# Designing a minibinder against a Gemmataceae MaoC-like domain-containing protein

Target sequence: MSDETLDFEELDIGREWVSGERVVLADDVGAFADLTGDRNPVHLDPEFARTTPFRRCIAHGLLGLGLAGGLVWDALPVRPVALLGLREWNFRAPIFLGDVIRTRVTVQEKELQGRGRRGVVAWRVEILSQDGRVVQEGVMTMLIPTARRVANGQTTADAA

Starting binder: PTREEARRAGEELVSAVKERYPDFKASYRVDDEGFLVVQVEMLNGRFVYVVLHPDGLYTLWFMFNGPEGATRDFERAKRLLLEMVERYKDV

Here is the predicted structure of the unmutated complex.
């Protein structure tokens, strides 16, 4: 977590931040299967997984995205008002159980909201494995407070 | 198939892909249990695979979903691989 919180105006296009690391555990995959009902044996059954091109169990793609959400939130130098959407999320390589992931977050686009109190930032998000390989990537759009909102005495509530 | 036969199949499948799609990355490996895995990375960043099992079964895969095809015949496996690459190269 950064010691200093930036506002919308301080986010330069192309500037990036990197999260801490997260080990992807078999327990994470089991919990995700229980929560979502996605029990595809490629995630849960080692004998089945050995018949696949991956030769061992892989994490759910959406679990990777979900973990990235938490890692991104911890890496960002800002306090977003809201996650607005996902664009063009790509699953580039599997995440194996035991892999260590982190995210790299880059300011790709930014646009002021009307009235200038908030802005939309499109963050390029890359999930990196311990080898530096990009395993997933895409764009997260977020609503970010501007300096104008802060100057008017309004304070963004802490993100939930 | 023997390990050597699996390697030859892998070489032929990779060659067939590179002949038709020279810009795609294609490679193969044979693991310690005798499975051949052929991997084709297309320009869209997606993957098509062929897995040859030690019992002689070829399975064909797009990404991580279950197999879309299966055969014990090499020429059919090669044809299916090329058809899958063509089908998914623009996804």
């Amino acid at each position: 977590m950064s010691d200093e919180t930036l506002d919308f105006e301080e986010l330069d296009i192309g500037r990036e931040w990197v999260s801490g690391e997260r080990v992807v555990l078999a327990d994470d995959v089991g919990a995700f299967a229980d929560l979502t009902g996605d029990r595809n044996p490629v995630h849960l059954d080692p004998e089945f997984a050995r018949t696949t091109p991956f030769r061992r169990c892989i994490a759910h793609g959406l679990l990777g995205l979900g973990l990235a959400g938490g890692l991104v939130w911890d890496a960002l130098p800002v306090r977003p008002v809201a996650l607005l959407g996902l664009r063009e999320w790509n699953f580039r390589a599997p995440i194996f159980l035991g892999d260590v992931i982190r995210t790299r977050v880059t300011v790709q686009e930014k646009e002021l909201q009307g009235r200038g109190r908030r802005g939309v930032v499109a963050w390029r998000v890359e999930i990196l494995s311990q080898d530096g390989r990009v395993v997933q990537e895409g764009v997260m759009t977020m609503l970010i407070p501007t300096a104008r909102r802060v100057a008017n005495g309004q304070t963004t509530a802490d993100a939930a | 198939p023997t390990r050597e036969e699996a390697r030859r199949a892998g070489e032929e499948l990779v060659s067939a892909v590179k002949e038709r799609y020279p810009d795609f990355k294609a490679s193969y490996r044979v693991d310690d249990e005798g499975f051949l895995v052929v991997q084709v990375e297309m320009l869209n960043g997606r993957f098509v695979y062929v897995v040859l099992h030690p019992d002689g079964l070829y399975t064909l895969w797009f990404m991580f979903n279950g197999p879309e095809g299966a055969t014990r015949d090499f020429e059919r496996a090669k044809r299916l691989l090329l058809e899958m690459v063509e089908r998914y190269k623009d996804v």

All structures and binding outcomes here are model predictions, not laboratory measurements.

## The binder's sheet and the target's Arg55

The first variant is Phe35→Glu + Arg46→Trp. Binder Phe35 lies against target Arg55, and Arg46 hydrogen-bonds to target Asn90. The predicted interaction is greatly weakened. No reliable complex emerges, perhaps because both ends of the interface are disturbed.

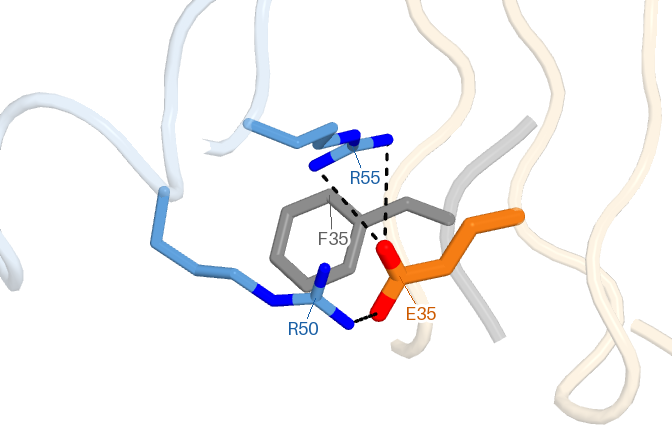
Phe35→Glu near target Arg50 and Arg55, with the old side chain gray, the new one orange and target residues blue. In every panel, a dashed line is a polar contact in that particular model; the description keeps to bonds found in a majority of the models.

Glu33→Lys + Tyr49→Arg replaces a salt bridge to target Arg55 and a ring resting on target Pro53 and Phe54. This is a large predicted regression from the incumbent, still the starting design. The placement is uncertain; added positive charge probably suits neither the arginine nor the nonpolar patch.

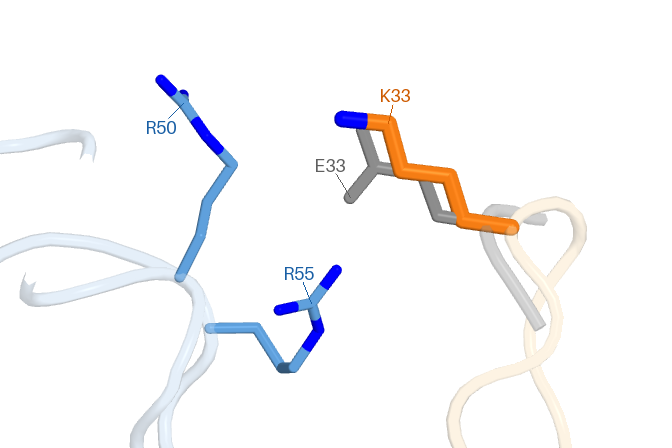
Glu33→Lys, overlaid on the incumbent's pose, near target Arg50 and Arg55.

Phe35→His + Tyr49→Met changes the rings on target Arg55 and on Pro53 and Phe54. The binding outlook is likely negative. His35 hydrogen-bonds to Arg55, and binder Gly45 gains a backbone hydrogen bond to target Arg92, but Met49 reaches only Pro53. Losing Phe54 may outweigh those gains.

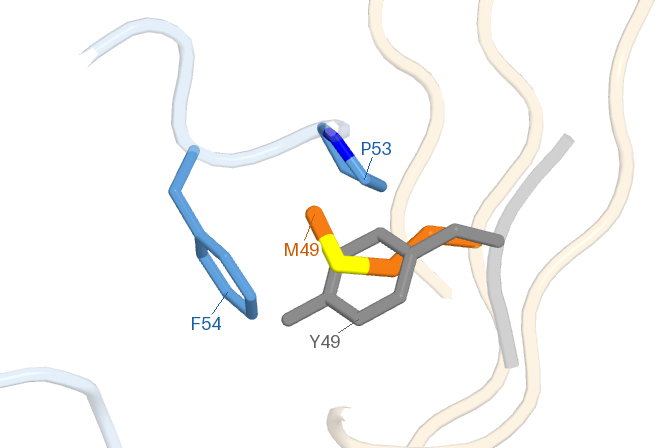
Tyr49→Met beside target Pro53 and Phe54.

In Arg29→Gln + Arg46→Val + Val51→Ala, the old residues respectively graze target Pro53 and Arg55, hydrogen-bond to Asn90 and sit on Pro53. The variant ranks far below the incumbent for predicted binding. It finds no dependable pose, plausibly because the shorter side chains give up both polar and nonpolar contact.

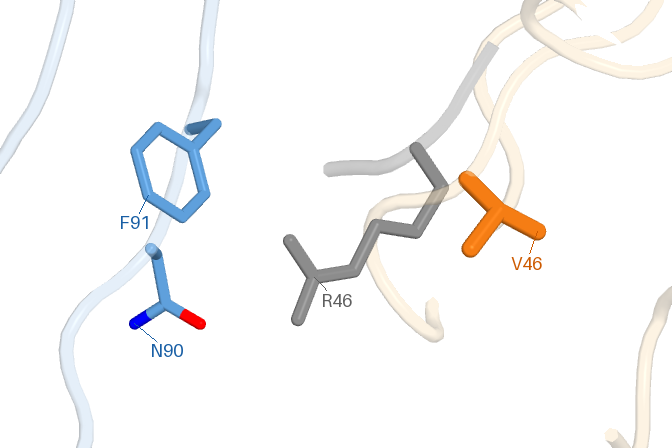
Arg46→Val near target Asn90 and Phe91.

Phe35→Glu + Gly45→Phe + His53→Met alters residues that lie on target Arg55, brush Arg92 and rest on Thr51. The modelled interaction is much weaker. Met53 keeps Thr51, Phe45 covers Asn90 and Arg92, and Glu35 pairs with Arg55. However, binder Asp31 and Glu33 lose their bridges to Arg55, and Arg46 loses its bond to Asn90. The new acid may simply compete with its neighbors.

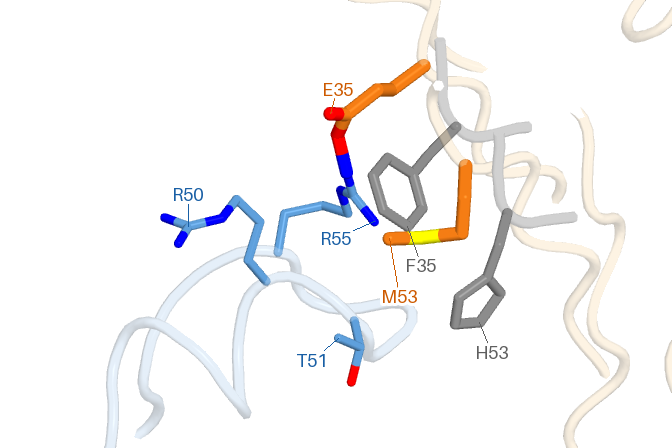
Phe35→Glu and His53→Met with target Arg50, Thr51 and Arg55.

Gly45→Tyr + Phe47→Trp + Val51→Gly enlarges residues that skim target Arg92 and strips the side chain from one on Pro53. The prediction is a regression. Tyr45 leans on Arg92 and Trp47 hydrogen-bonds to its backbone, but Gly51 hardly reaches Pro53 and binder Arg46 lets go of Asn90. The added bulk apparently cannot compensate.

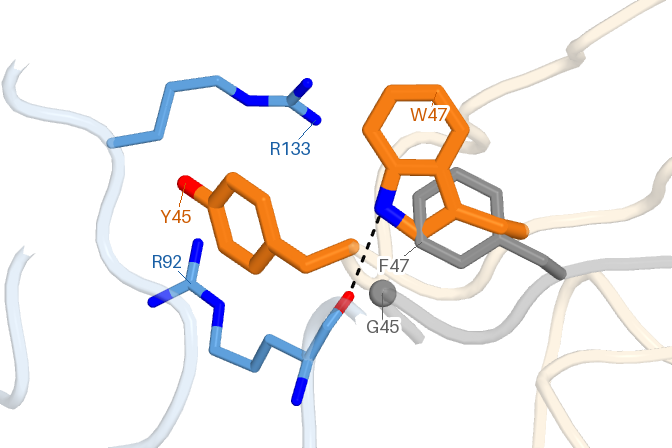
Phe47→Trp and Gly45→Tyr near target Arg92 and Arg133.

Glu33→Asp + Phe35→Tyr changes a salt bridge partner of target Arg55 and the ring lying against it. The binding outlook is likely positive, and this variant becomes the incumbent. Asp33 keeps the bridge, while Tyr35 touches target Thr51 as well as Arg55. Keeping charge and ring while extending the contact may help, though neither edit is tested alone.

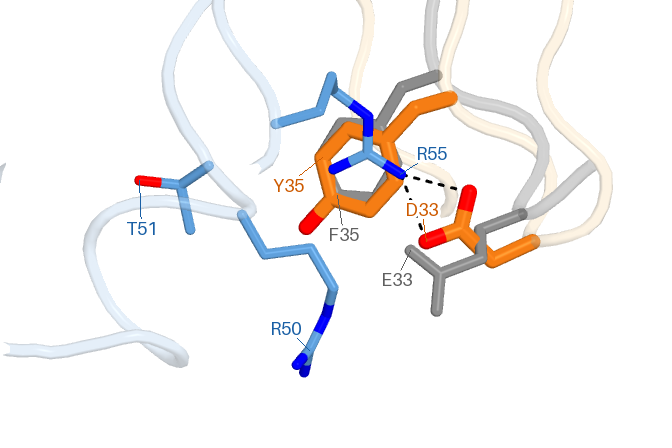
Phe35→Tyr and Glu33→Asp with target Arg50, Thr51 and Arg55.

## Around the target's Thr51, Pro53 and Phe54

Next is Arg29→Lys + Phe64→Tyr. In the incumbent, Arg29 sits near the like-charged target Arg55, and Phe64 nestles against target Phe54, Phe91 and Pro94. The variant ranks lower for predicted binding. Lys29 makes no lasting contact, and Tyr64 touches Phe54 and Ile58, leaving Phe91 and Pro94. Its hydroxyl may fit that nonpolar spot poorly.

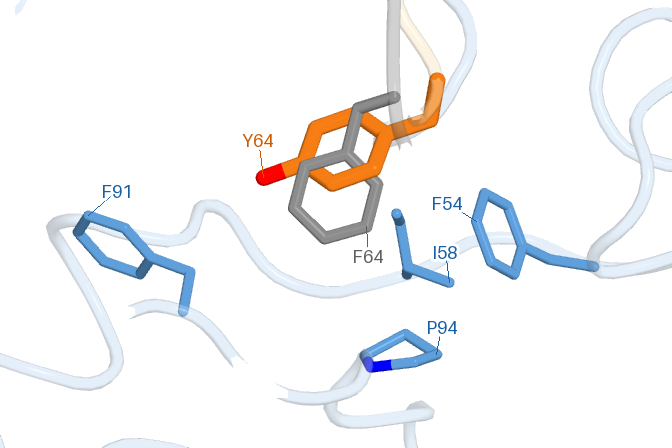
Phe64→Tyr among target Phe54, Ile58, Phe91 and Pro94.

Tyr35→Phe + His53→Arg + Asn65→Glu changes both rings touching target Thr51, along with a loop residue that has no stable contact. The predicted interaction is roughly preserved, and the incumbent stays. Phe35 holds only Arg55, while Arg53 and Glu65 engage nothing consistently. The Thr51 contacts thus look dispensable, unless another effect offsets their loss.

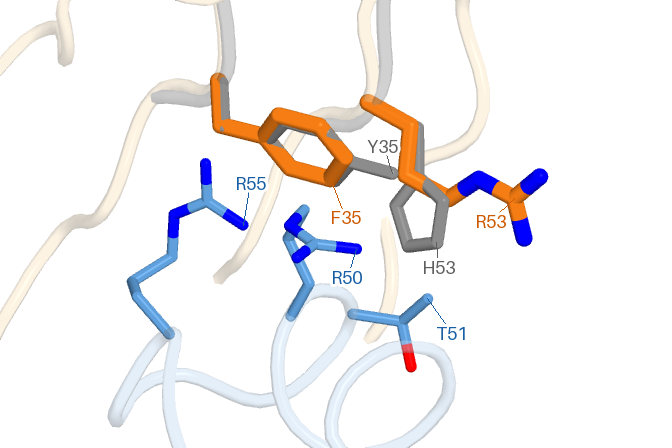
Tyr35→Phe and His53→Arg near target Arg50, Thr51 and Arg55.

Val37→Tyr + Asn44→Asp replaces a valine against target Pro53 and Arg55 and a residue with a backbone hydrogen bond to target Arg92. The model predicts a large regression. It cannot place the binder reliably; tyrosine may be too big for the valine's space, though the aspartate could also contribute.

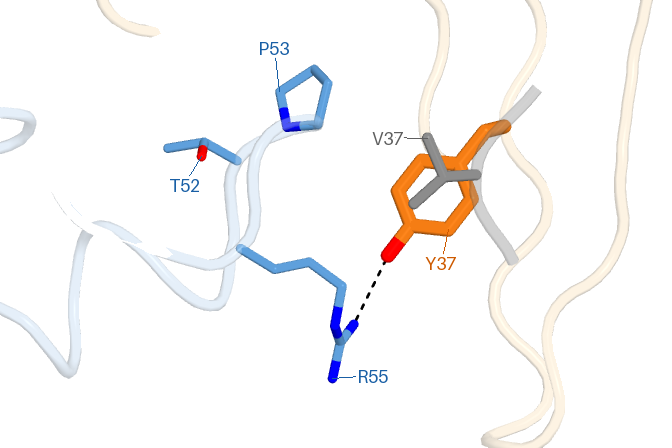
Val37→Tyr beside target Thr52, Pro53 and Arg55.

Arg29→Tyr + His53→Tyr + Trp61→Gln changes the arginine near target Arg55, the histidine on Thr51 and the tryptophan covering Thr52 and Pro53. The binding outlook is likely very negative. No trustworthy pose results. Losing the broad indole surface is a reasonable suspect, but the edits cannot be separated.

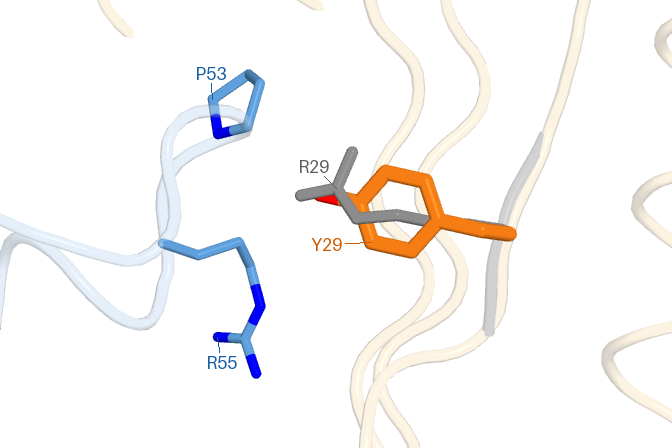
Arg29→Tyr, overlaid on the incumbent's pose, near target Pro53 and Arg55.

Val51→Ile + His53→Ser edits the binder's contacts with target Pro53 and Thr51, respectively. The variant ranks far lower for predicted binding. Ile51 reaches Thr52 as well as Pro53, and Ser53 has no stable partner. Meanwhile binder Val37 loses Pro53 and Phe64 loses Pro94. Since an earlier variant tolerates losing the histidine's contact, the larger isoleucine may be unseating the sheet.

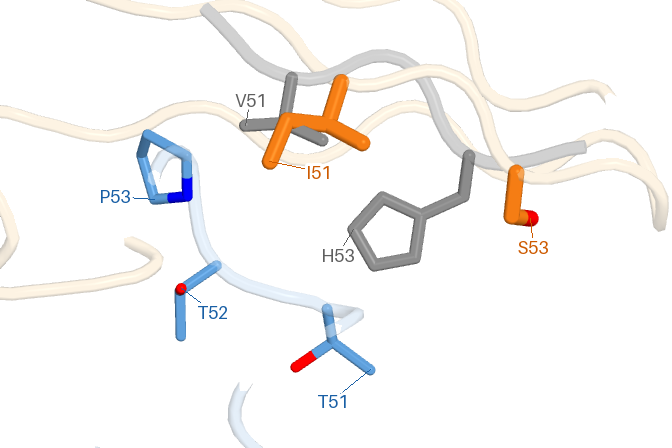
Val51→Ile and His53→Ser with target Thr51, Thr52 and Pro53.

## The flanks at the target's Arg55 and Arg92

Arg29→Pro + Asp31→Asn removes a like charge near target Arg55 and an acid bridged to it. The computed interaction is greatly weakened. Pro29 makes no lasting contact, Asn31 only grazes Arg55, and binder Asn44 and Phe64 lose their holds on target Arg92 and Pro94. The missing bridge probably matters, and proline may also distort the strand.

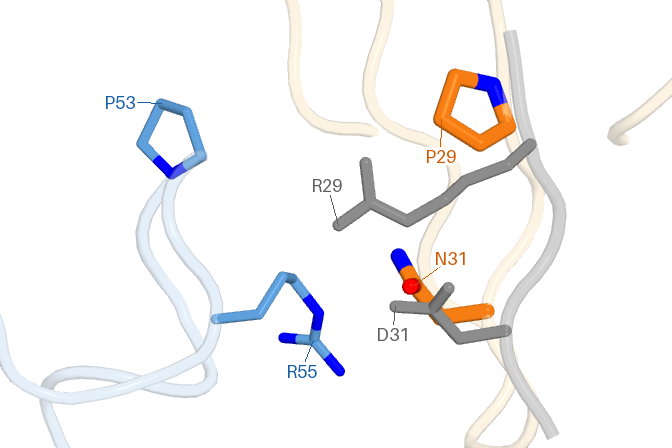
Arg29→Pro and Asp31→Asn near target Pro53 and Arg55.

In Tyr35→Trp + Gly45→Ala + Phe64→Met, the old residues respectively touch target Thr51 and Arg55, brush Arg92, and rest on Phe54, Phe91 and Pro94. The prediction is a regression. Trp35 keeps its partners, Ala45 meets Asn90 and Arg92, and binder Asp33 gains a bridge to target Arg50. But Met64 retains only Phe54, and binder Asn44 loses its bond to Arg92. As with tyrosine, leaving Phe91 and Pro94 may be costly.

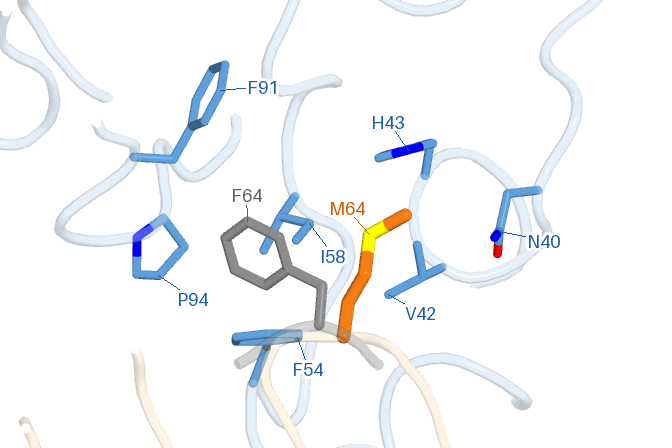
Phe64→Met near target residues including Phe54, Ile58, Phe91 and Pro94.

Arg7→Glu + Phe47→Asn + Asn65→Glu changes helix and loop positions with no stable target contact, plus a phenylalanine that skims target Arg92. The binding outlook is likely positive, and this variant becomes the incumbent. Asn47 still only skims Arg92 and neither glutamate finds a partner, so the contacts do not explain the gain. A more negative binder might suit this arginine-bearing surface.

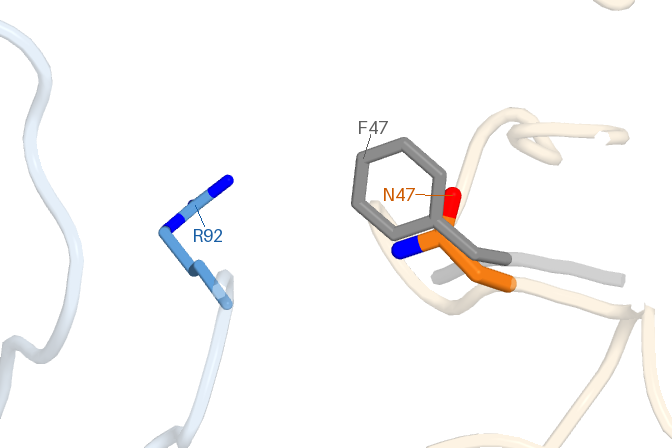
Phe47→Asn beside target Arg92.

Asp33→Arg + Tyr35→Trp + Met63→Phe replaces an acid bridged to target Arg55, the ring on Thr51 and Arg55, and a residue grazing Phe54 and Phe91. The variant ranks far below the incumbent for predicted binding. Its pose is unresolved. As with lysine at position 33, repulsion from Arg55 is a likely contributor.

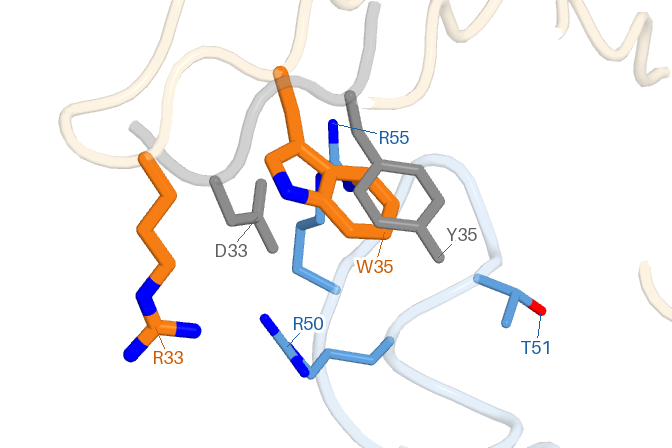
Tyr35→Trp and Asp33→Arg near target Arg50, Thr51 and Arg55.

## The whole interface

The best design carries Glu33→Asp + Phe35→Tyr and Arg7→Glu + Phe47→Asn + Asn65→Glu. Its predicted binding is far better than the starting design's, and its interface is modelled with confidence.

Final binder: PTREEAERAGEELVSAVKERYPDFKASYRVDDDGYLVVQVEMLNGRNVYVVLHPDGLYTLWFMFEGPEGATRDFERAKRLLLEMVERYKDV

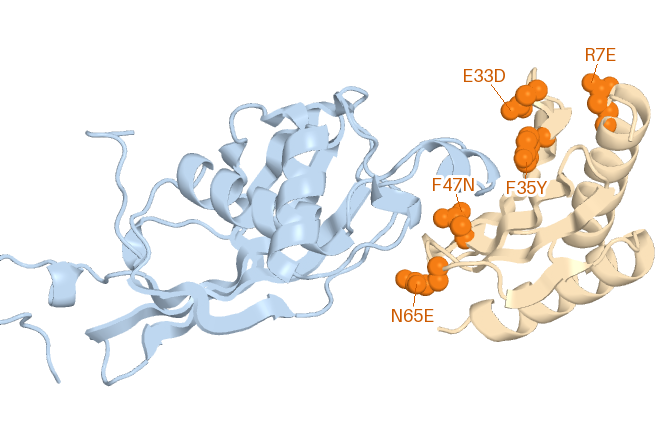
The final complex, with the target pale blue, the binder pale orange and side chains that differ from the start as orange spheres.

Every variant combines edits, so preferences at single positions remain inferences. Around target Arg55, the predictions favor acids at binder positions 31 and 33 and a tyrosine or phenylalanine at 35. Around target Thr52, Pro53 and Phe54, they favor compact valines at binder 37 and 51, with the broad rings of Tyr49 and Trp61. Binder Phe64 suits the nonpolar patch of target Phe54, Phe91, Ala93 and Pro94, while binder Arg46 supplies a hydrogen bond to target Asn90. Binder His53, on target Thr51, appears less essential.

The predictions argue against positive charge at binder 33 or 49, a further acid at 35, resizing either valine, and replacing Arg46 or Phe64. They also disfavor extra contacts near target Arg92 when these come at the expense of established ones.